# Shaping a minibinder for a cytidyltransferase-like domain

A phenylalanine on a β-strand, surrounded by loops and helices, marks the binding site on this target, a cytidyltransferase-like domain-containing protein from unclassified Candidatus Gracilibacteria. The binder has 63 residues and three helices. All structures and changes in binding here come from computation, not experiment.

Target: MFENREKNMQKGKTKIFKTGMVFGTFDLFHAGHEFYICEAKKHCENLVVVVARDARVLSGKGFLPNENEDLRREKIAKFLEKKFGENPGNHAIIGDEKNIFAPIEQFSPEILFFGYDQKVPEKILSEKFPNIQTMRIGSYFPEKFKSSILRKNLEKNPEK

Starting binder: QYTALDEVIAFLMYNGDGVDPEAFDRFMSGFDPEDFTPEELEILREMREEIEEHQREQEAAAR

In silico complex, binder last:
């Protein structure tokens, strides 16, 4: 089943959206984050990555991220440029202080990407934004995304 | 208009990979159930069940 999806992507049959968007904390930017962004980018010409403000991370998780929002945004911006070249349509931005949907209003994405296990109310999102599609990104094979190993050691395994 | 549900959506959209049942319950404790419609409450209940099921799956895989 996912073999058929990979075949379609290899043949260039997959629809390419104009603008896609991802949200996340992206603390201590690592290979798992890179994979996620690269998979999302396969489906869109322009990718906007929205980085959570420090205050939202604190409010949600009960603790501040290891890197402040400016550094987290900067690392992603540099990754986008290094990986995909200078493309003025690719953005790394800090999310709005008050309105989670402000980046959606600003960039009018055709598609939002979420992690495989990320729980979001897709029905409500489709009602609020009927012209925006959603797609899950991630590996069905957990050993590629072993979170404990990824947090501790995987970012030190350079791949060529 | 920005609503209580919008805050929950924001929480989930930024923190999905790190949200376990305890974290979700802690975040939700800041809301009054009357801040949501009955349909919204059902969706949130279903999401809470999915979060708990995911944790059970992770615990089983670690065994």
């Amino acid at each position: 089943m996912f073999e058929n999806r990979e075949k379609n992507m290899q043949k260039g049959k997959t629809k390419i959206f104009k603008t896609g968007m991802v949200f996340g904390t992206f603390d201590l930017f690592h290979a798992g984050h890179e994979f996620y962004i690269c998979e999302a980018k396969k489906h869109c010409e322009n990718l906007v990555v929205v980085v959570a403000r420090d205050a939202r991370v604190l409010s949600g998780k009960g603790f501040l991220p290891n890197e402040n929002e400016d550094l987290r945004r900067e690392k992603i911006a540099k990754f986008l440029e290094k990986k995909f070249g200078e493309n003025p349509g690719n953005h790394a931005i800090i999310g709005d202080e008050k309105n989670i949907f402000a980046p959606i209003e600003q960039f009018s994405p055709e598609i939002l990407f979420f992690g495989y296990d990320q729980k979001v109310p897709e029905k409500i999102l489709s009602e609020k934004f009927p012209n925006i599609q959603t797609m899950r990104i991630g590996s069905y094979f957990p050993e590629k995304f072993k979170s404990s190993i990824l947090r501790k050691n995987l970012e030190k395994n350079p791949e060529k | 208009q920005y609503t209580a549900l919008d805050e929950v959506i924001a929480f989930l959209m930024y923190n999905g990979d790190g949200v376990d049942p305890e974290a979700f319950d802690r975040f939700m404790s800041g809301f009054d159930p009357e801040d949501f419609t009955p349909e919204e409450l059902e969706i949130l209940r279903e999401m809470r069940e999915e979060i708990e099921e995911h944790q059970r799956e992770q615990e089983a895989a670690a065994r």

Each mutant is built on and compared with the baseline, the best design so far. Mutations are always in the binder.

## Y14E

Q: Binder Tyr14, in helix 1, rests against target Phe23, Gly24, Val50, Ala52, Arg56 and Ile100. What does glutamate do here?

A: Y14E is predicted to weaken binding and is dropped. The pose shifts, and Glu14 gains a salt bridge to target Arg56 and backbone hydrogen bonds with Thr25, but loses Phe23, Gly24 and Val50. Polar contacts seem a poor trade for a ring in this largely nonpolar pocket.

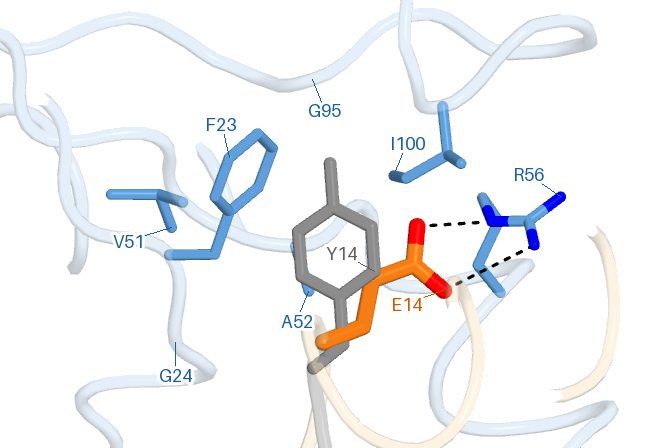
Y14E near target Phe23, Ala52 and Arg56, with the old side chain gray, the new one orange and target residues blue. The close-ups each come from a single predicted structure, whose polar contacts are dashed; the text follows the consensus of the predictions, so the two can differ.

## D6F and E50M

Q: Binder Asp6 (helix 1) forms a salt bridge with target Lys128, and binder Glu50 (helix 3) grazes Lys119. What if both turn hydrophobic?

A: The mutant scores far below the baseline and is discarded. No reliable pose emerges. Removing two acids beside target lysines may be costly, but their effects cannot be separated.

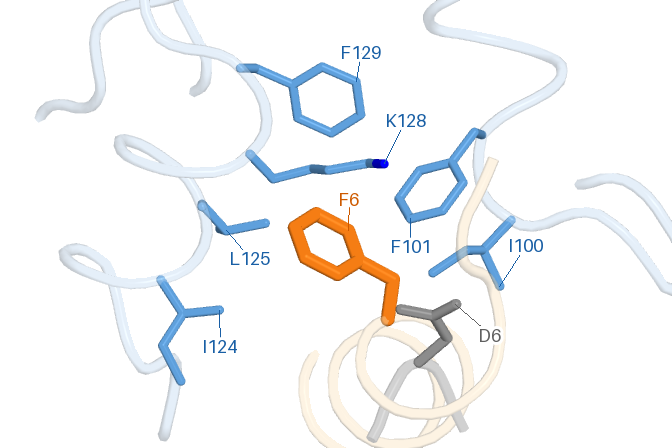
D6F beside target Phe101, Ile124 and Lys128.

## I9L and D17G

Q: Binder Ile9 (helix 1) lies against target Phe101 and Pro121, while Asp17, in the following loop, has no lasting contact. How do leucine and glycine fare?

A: The pair outperforms the baseline in silico and replaces it. Leu9 keeps both partners and adds target Leu125; Gly17 only brushes Asp117. Leucine may fit the hydrophobic patch better, or glycine may ease the turn and remove a charge near Asp117.

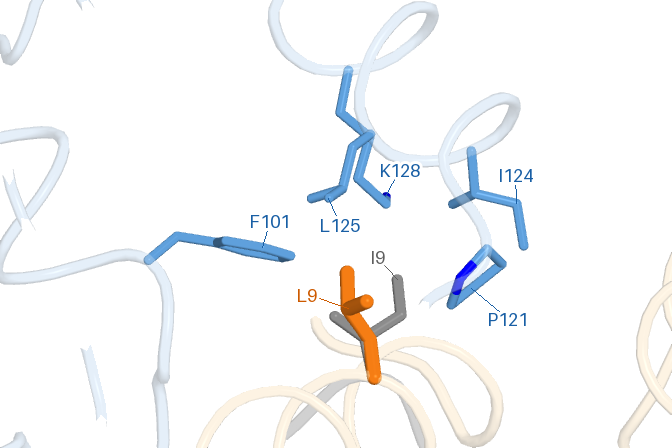
I9L among target Phe101, Pro121 and Leu125.

## G16P

Q: Gly16, in the binder's loop, hardly reaches target Gly115 and Gln118. What happens with proline?

A: G16P is expected to enhance affinity and is kept. Pro16 settles against target Gly24 and Tyr36. Its ring probably supplies nonpolar surface while stiffening the loop.

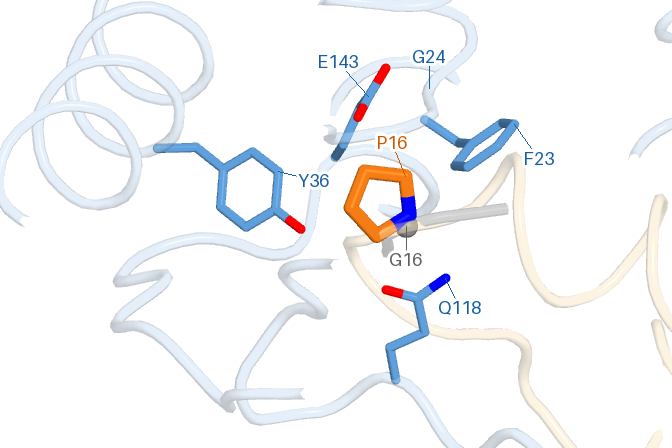
G16P near target Gly24, Tyr36 and Gln118.

## R26Y and M47T

Q: Binder Arg26 (helix 2) has no steady partner, and Met47 (helix 3) leans on target Lys119 and Pro121. What follows from tyrosine and threonine, respectively?

A: This mutant is predicted to bind more tightly and becomes the baseline. Tyr26 meets target Leu150 and Leu154, whereas Thr47 only skims methionine's former partners. The new aromatic packing is a plausible cause, though neither mutation is tested alone.

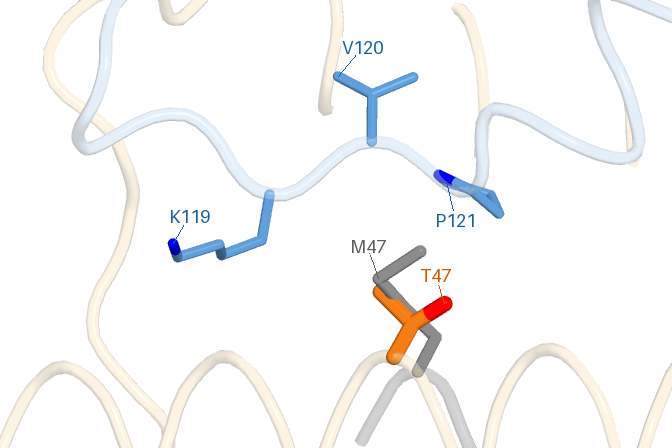
M47T beside target Lys119, Val120 and Pro121.

## I51M

Q: Binder Ile51, in helix 3, contacts target Lys119. Does methionine make a difference?

A: I51M scores about level with the baseline and is not adopted. Met51 touches the same lysine, whose hydrocarbon stem apparently suits either side chain.

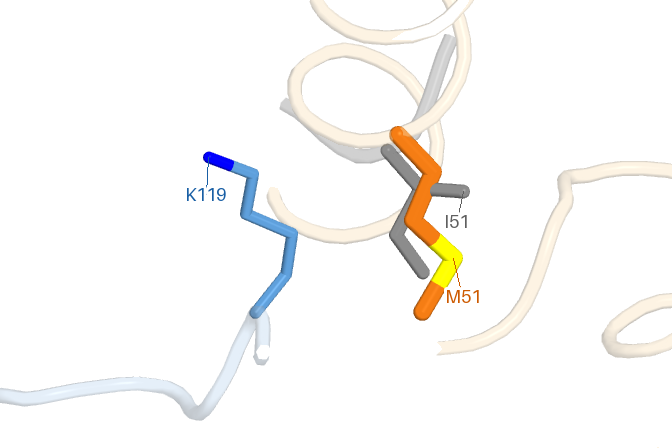
I51M next to target Lys119.

## I43V

Q: Binder Ile43, also in helix 3, sits on target Pro121 and Ile124. What if it is shortened to valine?

A: Predicted binding is essentially unchanged, so isoleucine stays. Val43 reaches both partners, suggesting that the extra carbon matters little.

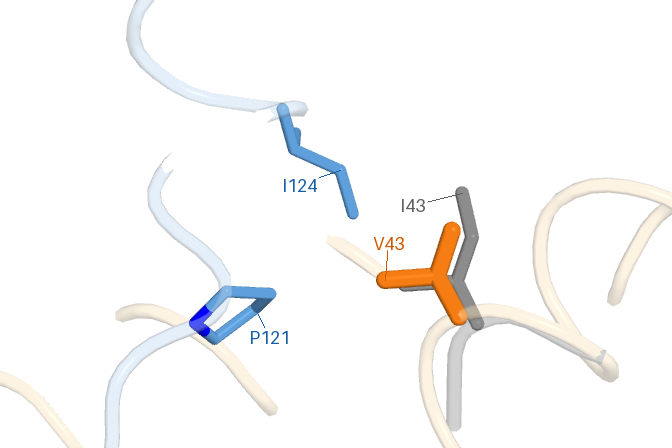
I43V with target Pro121 and Ile124.

## A10L

Q: Binder Ala10, in helix 1, touches target Ile100 in the current baseline. How does the larger leucine compare?

A: A10L is predicted to strengthen binding and is carried forward. Leu10 retains Ile100 and also reaches target Phe23 and Arg56. It likely fills space that alanine leaves open beside the pocket holding binder Tyr14.

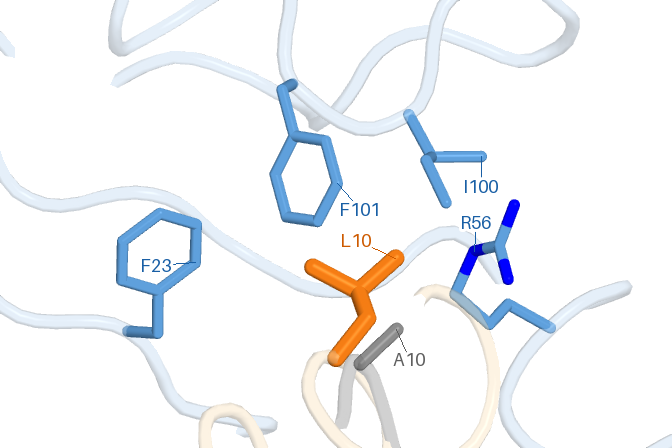
A10L among target Phe23, Arg56 and Ile100.

## L12F and G18M

Q: Binder Leu12 (helix 1) hydrogen-bonds through its backbone to target Gln118, and loop residue Gly18 pairs its backbone with that of target Phe145. What do phenylalanine and methionine bring?

A: Together they are expected to reduce affinity sharply, and both are dropped. Phe12 keeps its hydrogen bond and adds target Lys119 and Pro121, but Met18 has no stable contact and binder Leu10 loses Phe23. The loop may need glycine to pair with Phe145, or the new ring may displace helix 1.

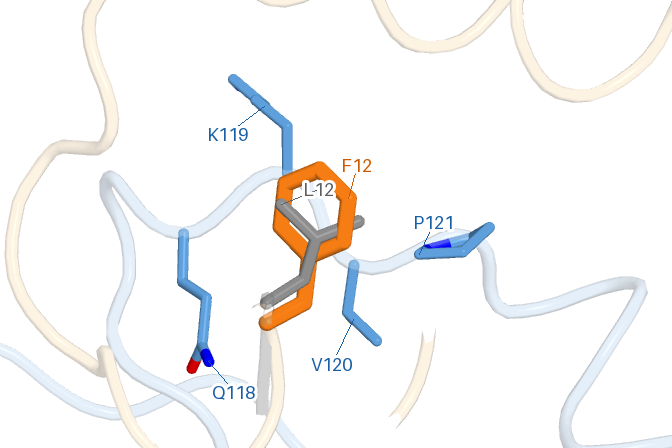
L12F near target Gln118, Lys119 and Pro121.

## N15L and P16Y

Q: In the binder's loop, Asn15 hydrogen-bonds to target Lys61, and Pro16 nestles against Gly24, Tyr36 and Phe141. What is the effect of leucine and tyrosine?

A: The mutant underperforms by a wide margin in silico and is set aside. The pose moves: Leu15 touches Lys61 without a hydrogen bond, Tyr16 lies against target His33, Tyr36 and Gln118, and binder Leu12 loses its bond to Gln118. Lost polar bonding, added bulk or a looser loop could each contribute.

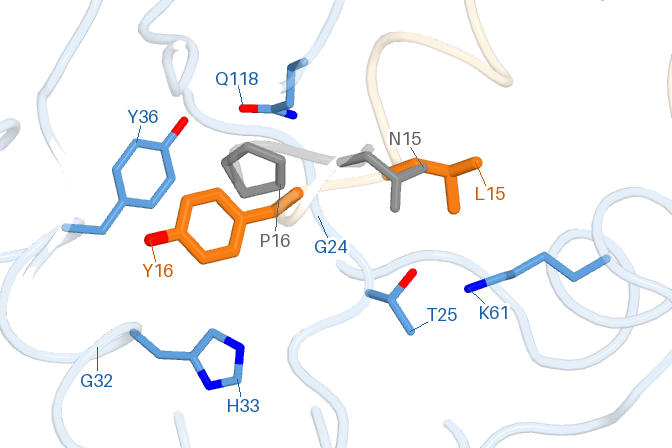
P16Y and N15L near target Gly24, His33, Tyr36 and Lys61.

## A23I

Q: Binder Ala23, in helix 2, rests on target Phe145. What changes with isoleucine?

A: The mutant scores much like the baseline, which stands. Ile23 contacts target Lys61 instead, perhaps trading one modest contact for another.

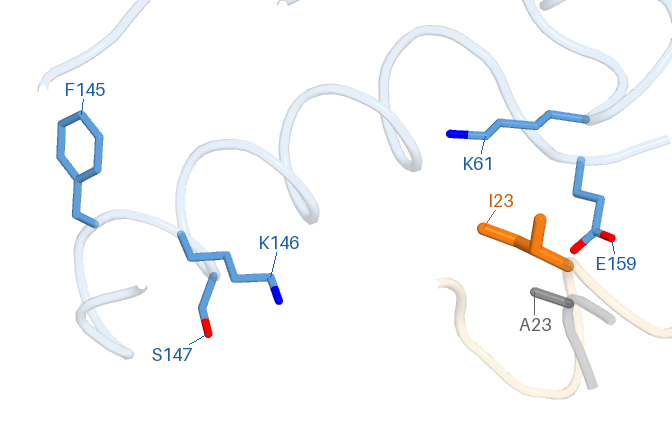
A23I near target Lys61 and Phe145.

## E39Q

Q: Binder Glu39 (helix 3) forms a salt bridge with target Lys123 but also lies near the negative Glu127. What does neutral glutamine do?

A: Little change in affinity is expected, and glutamate remains. Gln39 has no persistent partner, so the lost attraction and relieved repulsion may cancel.

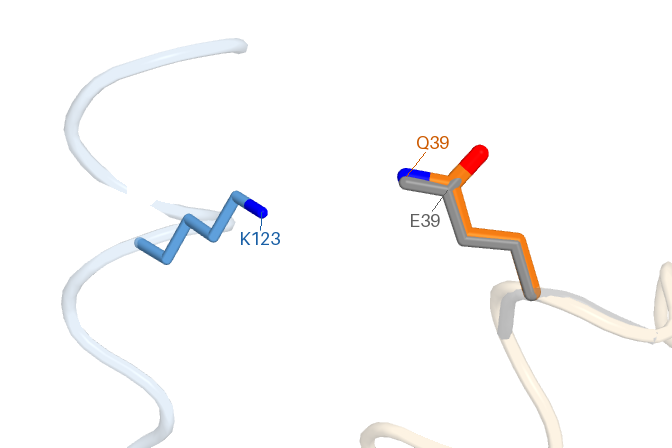
E39Q beside target Lys123.

## L12E and A23N

Q: Binder Leu12 bonds through its backbone to target Gln118, and binder Ala23 touches target Phe145. What if they become glutamate and asparagine?

A: Binding is predicted to be much weaker, and the mutant is rejected. The model cannot place it with confidence, so no contacts explain the result. Polar groups may sit badly against the target's nonpolar Pro121 or Phe145.

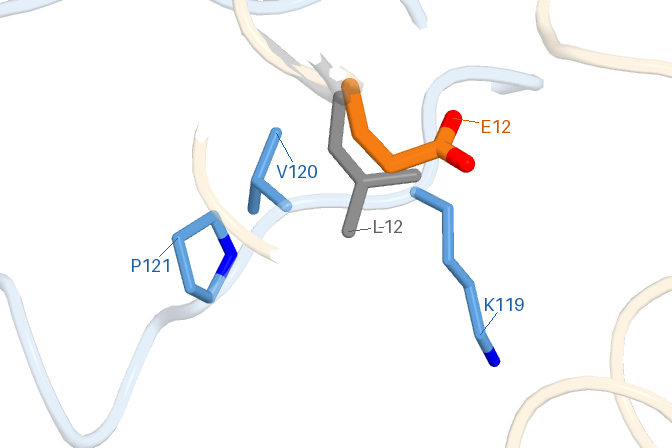
L12E near target Lys119, Val120 and Pro121.

## Y2Q and G18Y

Q: Tyr2, at the binder's N-terminus, hydrogen-bonds to target Asn99 and covers Ile100 and Phe101. Binder Gly18 pairs with the backbone of target Phe145. How do glutamine and tyrosine fare in their places?

A: The pair scores below the baseline and is not kept. In a shifted pose, Gln2 bonds to the backbone of target Ile100 but loses Asn99 and Phe101. Tyr18 leaves Phe145 for target Lys61 and Ser147. Both replacements of Gly18 lose that backbone pairing, hinting that glycine matters, although each comes with a second mutation.

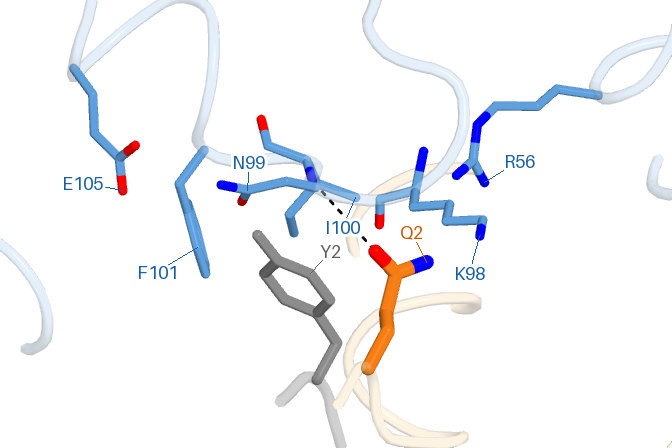
Y2Q beside target Asn99, Ile100 and Phe101.

## G30K

Q: Binder Gly30, in helix 2, makes no regular contact with the target. What does lysine do?

A: G30K performs on a par with the baseline in silico and is left out. Lys30 just grazes target Ser59 and Gly60, probably too lightly to matter.

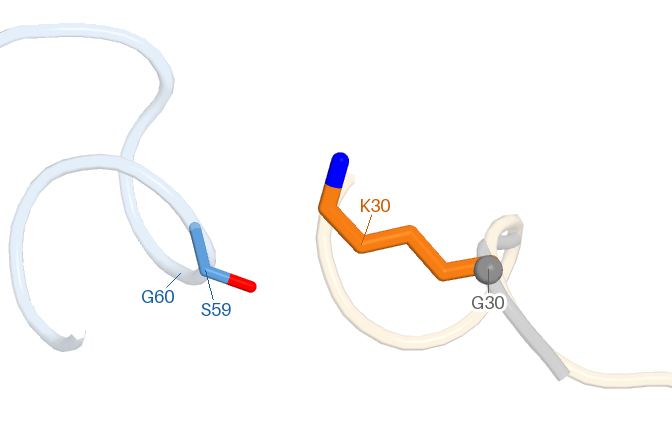
G30K near target Ser59 and Gly60.

## Q58Y

Q: Binder Gln58, late in helix 3, scarcely touches target Asp117. What happens with tyrosine?

A: Predicted affinity stays about the same, and glutamine is retained. Tyr58 lies against target Phe145 and hydrogen-bonds to the backbone of Phe145 and Lys146. Why these added contacts bring no gain is unclear.

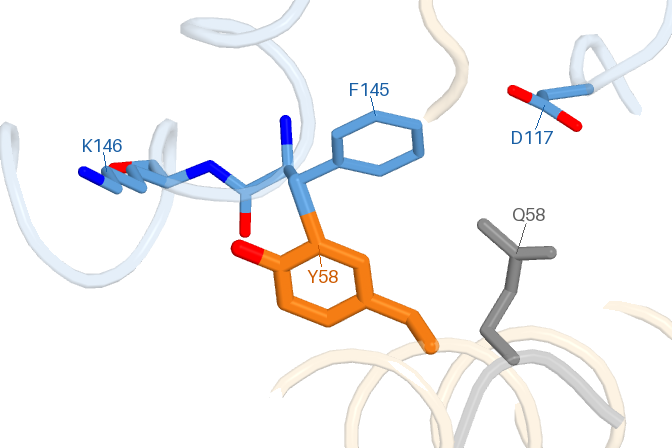
Q58Y near target Asp117, Phe145 and Lys146.

## What this target wants

The best design is the baseline reached with A10L, which also carries I9L, G16P, D17G, R26Y and M47T. It scores far above the starting binder, and its interface is predicted with confidence.

Final binder: QYTALDEVLLFLMYNPGGVDPEAFDYFMSGFDPEDFTPEELEILRETREEIEEHQREQEAAAR

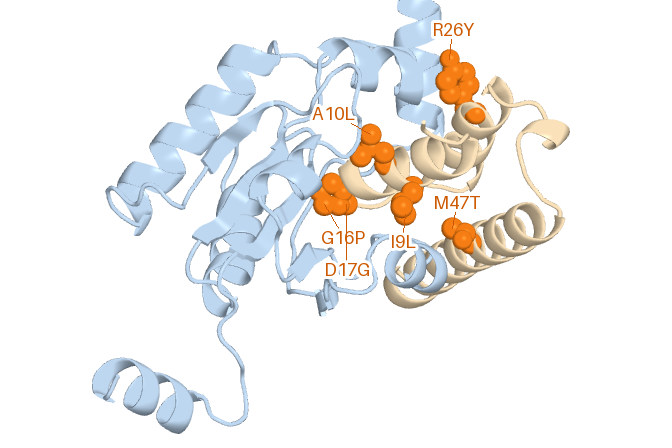
The final complex, with the target pale blue, the binder pale orange and the side chains that differ from the start as orange spheres.

The predictions favor a hydrophobic face on binder helix 1: an aromatic ring at 14 and leucine at 10 against target Phe23, with binder Met13 alongside and Leu9 reaching target Leu125. At its edges, binder Asp6 and Glu7 pair with target Lys128 and Arg56, and binder Tyr2 meets target Asn99 and Phe101.

In the binder's loop, they favor proline at 16 against target Tyr36 and, less certainly, Asn15 bonded to target Lys61 and Gly18 paired with target Phe145. Binder Tyr26 on target Leu150 and binder Gly17 also belong to favored mutants, though neither is tested alone.

Binder positions 30, 39, 43, 51 and 58 tolerate the replacements tried without predicted gain, as does 23 with isoleucine. The predictions argue against an acid at 14 and, on evidence from paired mutations only, against bulky residues at 16 or 18, replacing Leu12, or removing the acids that face target lysines at 6 and 50.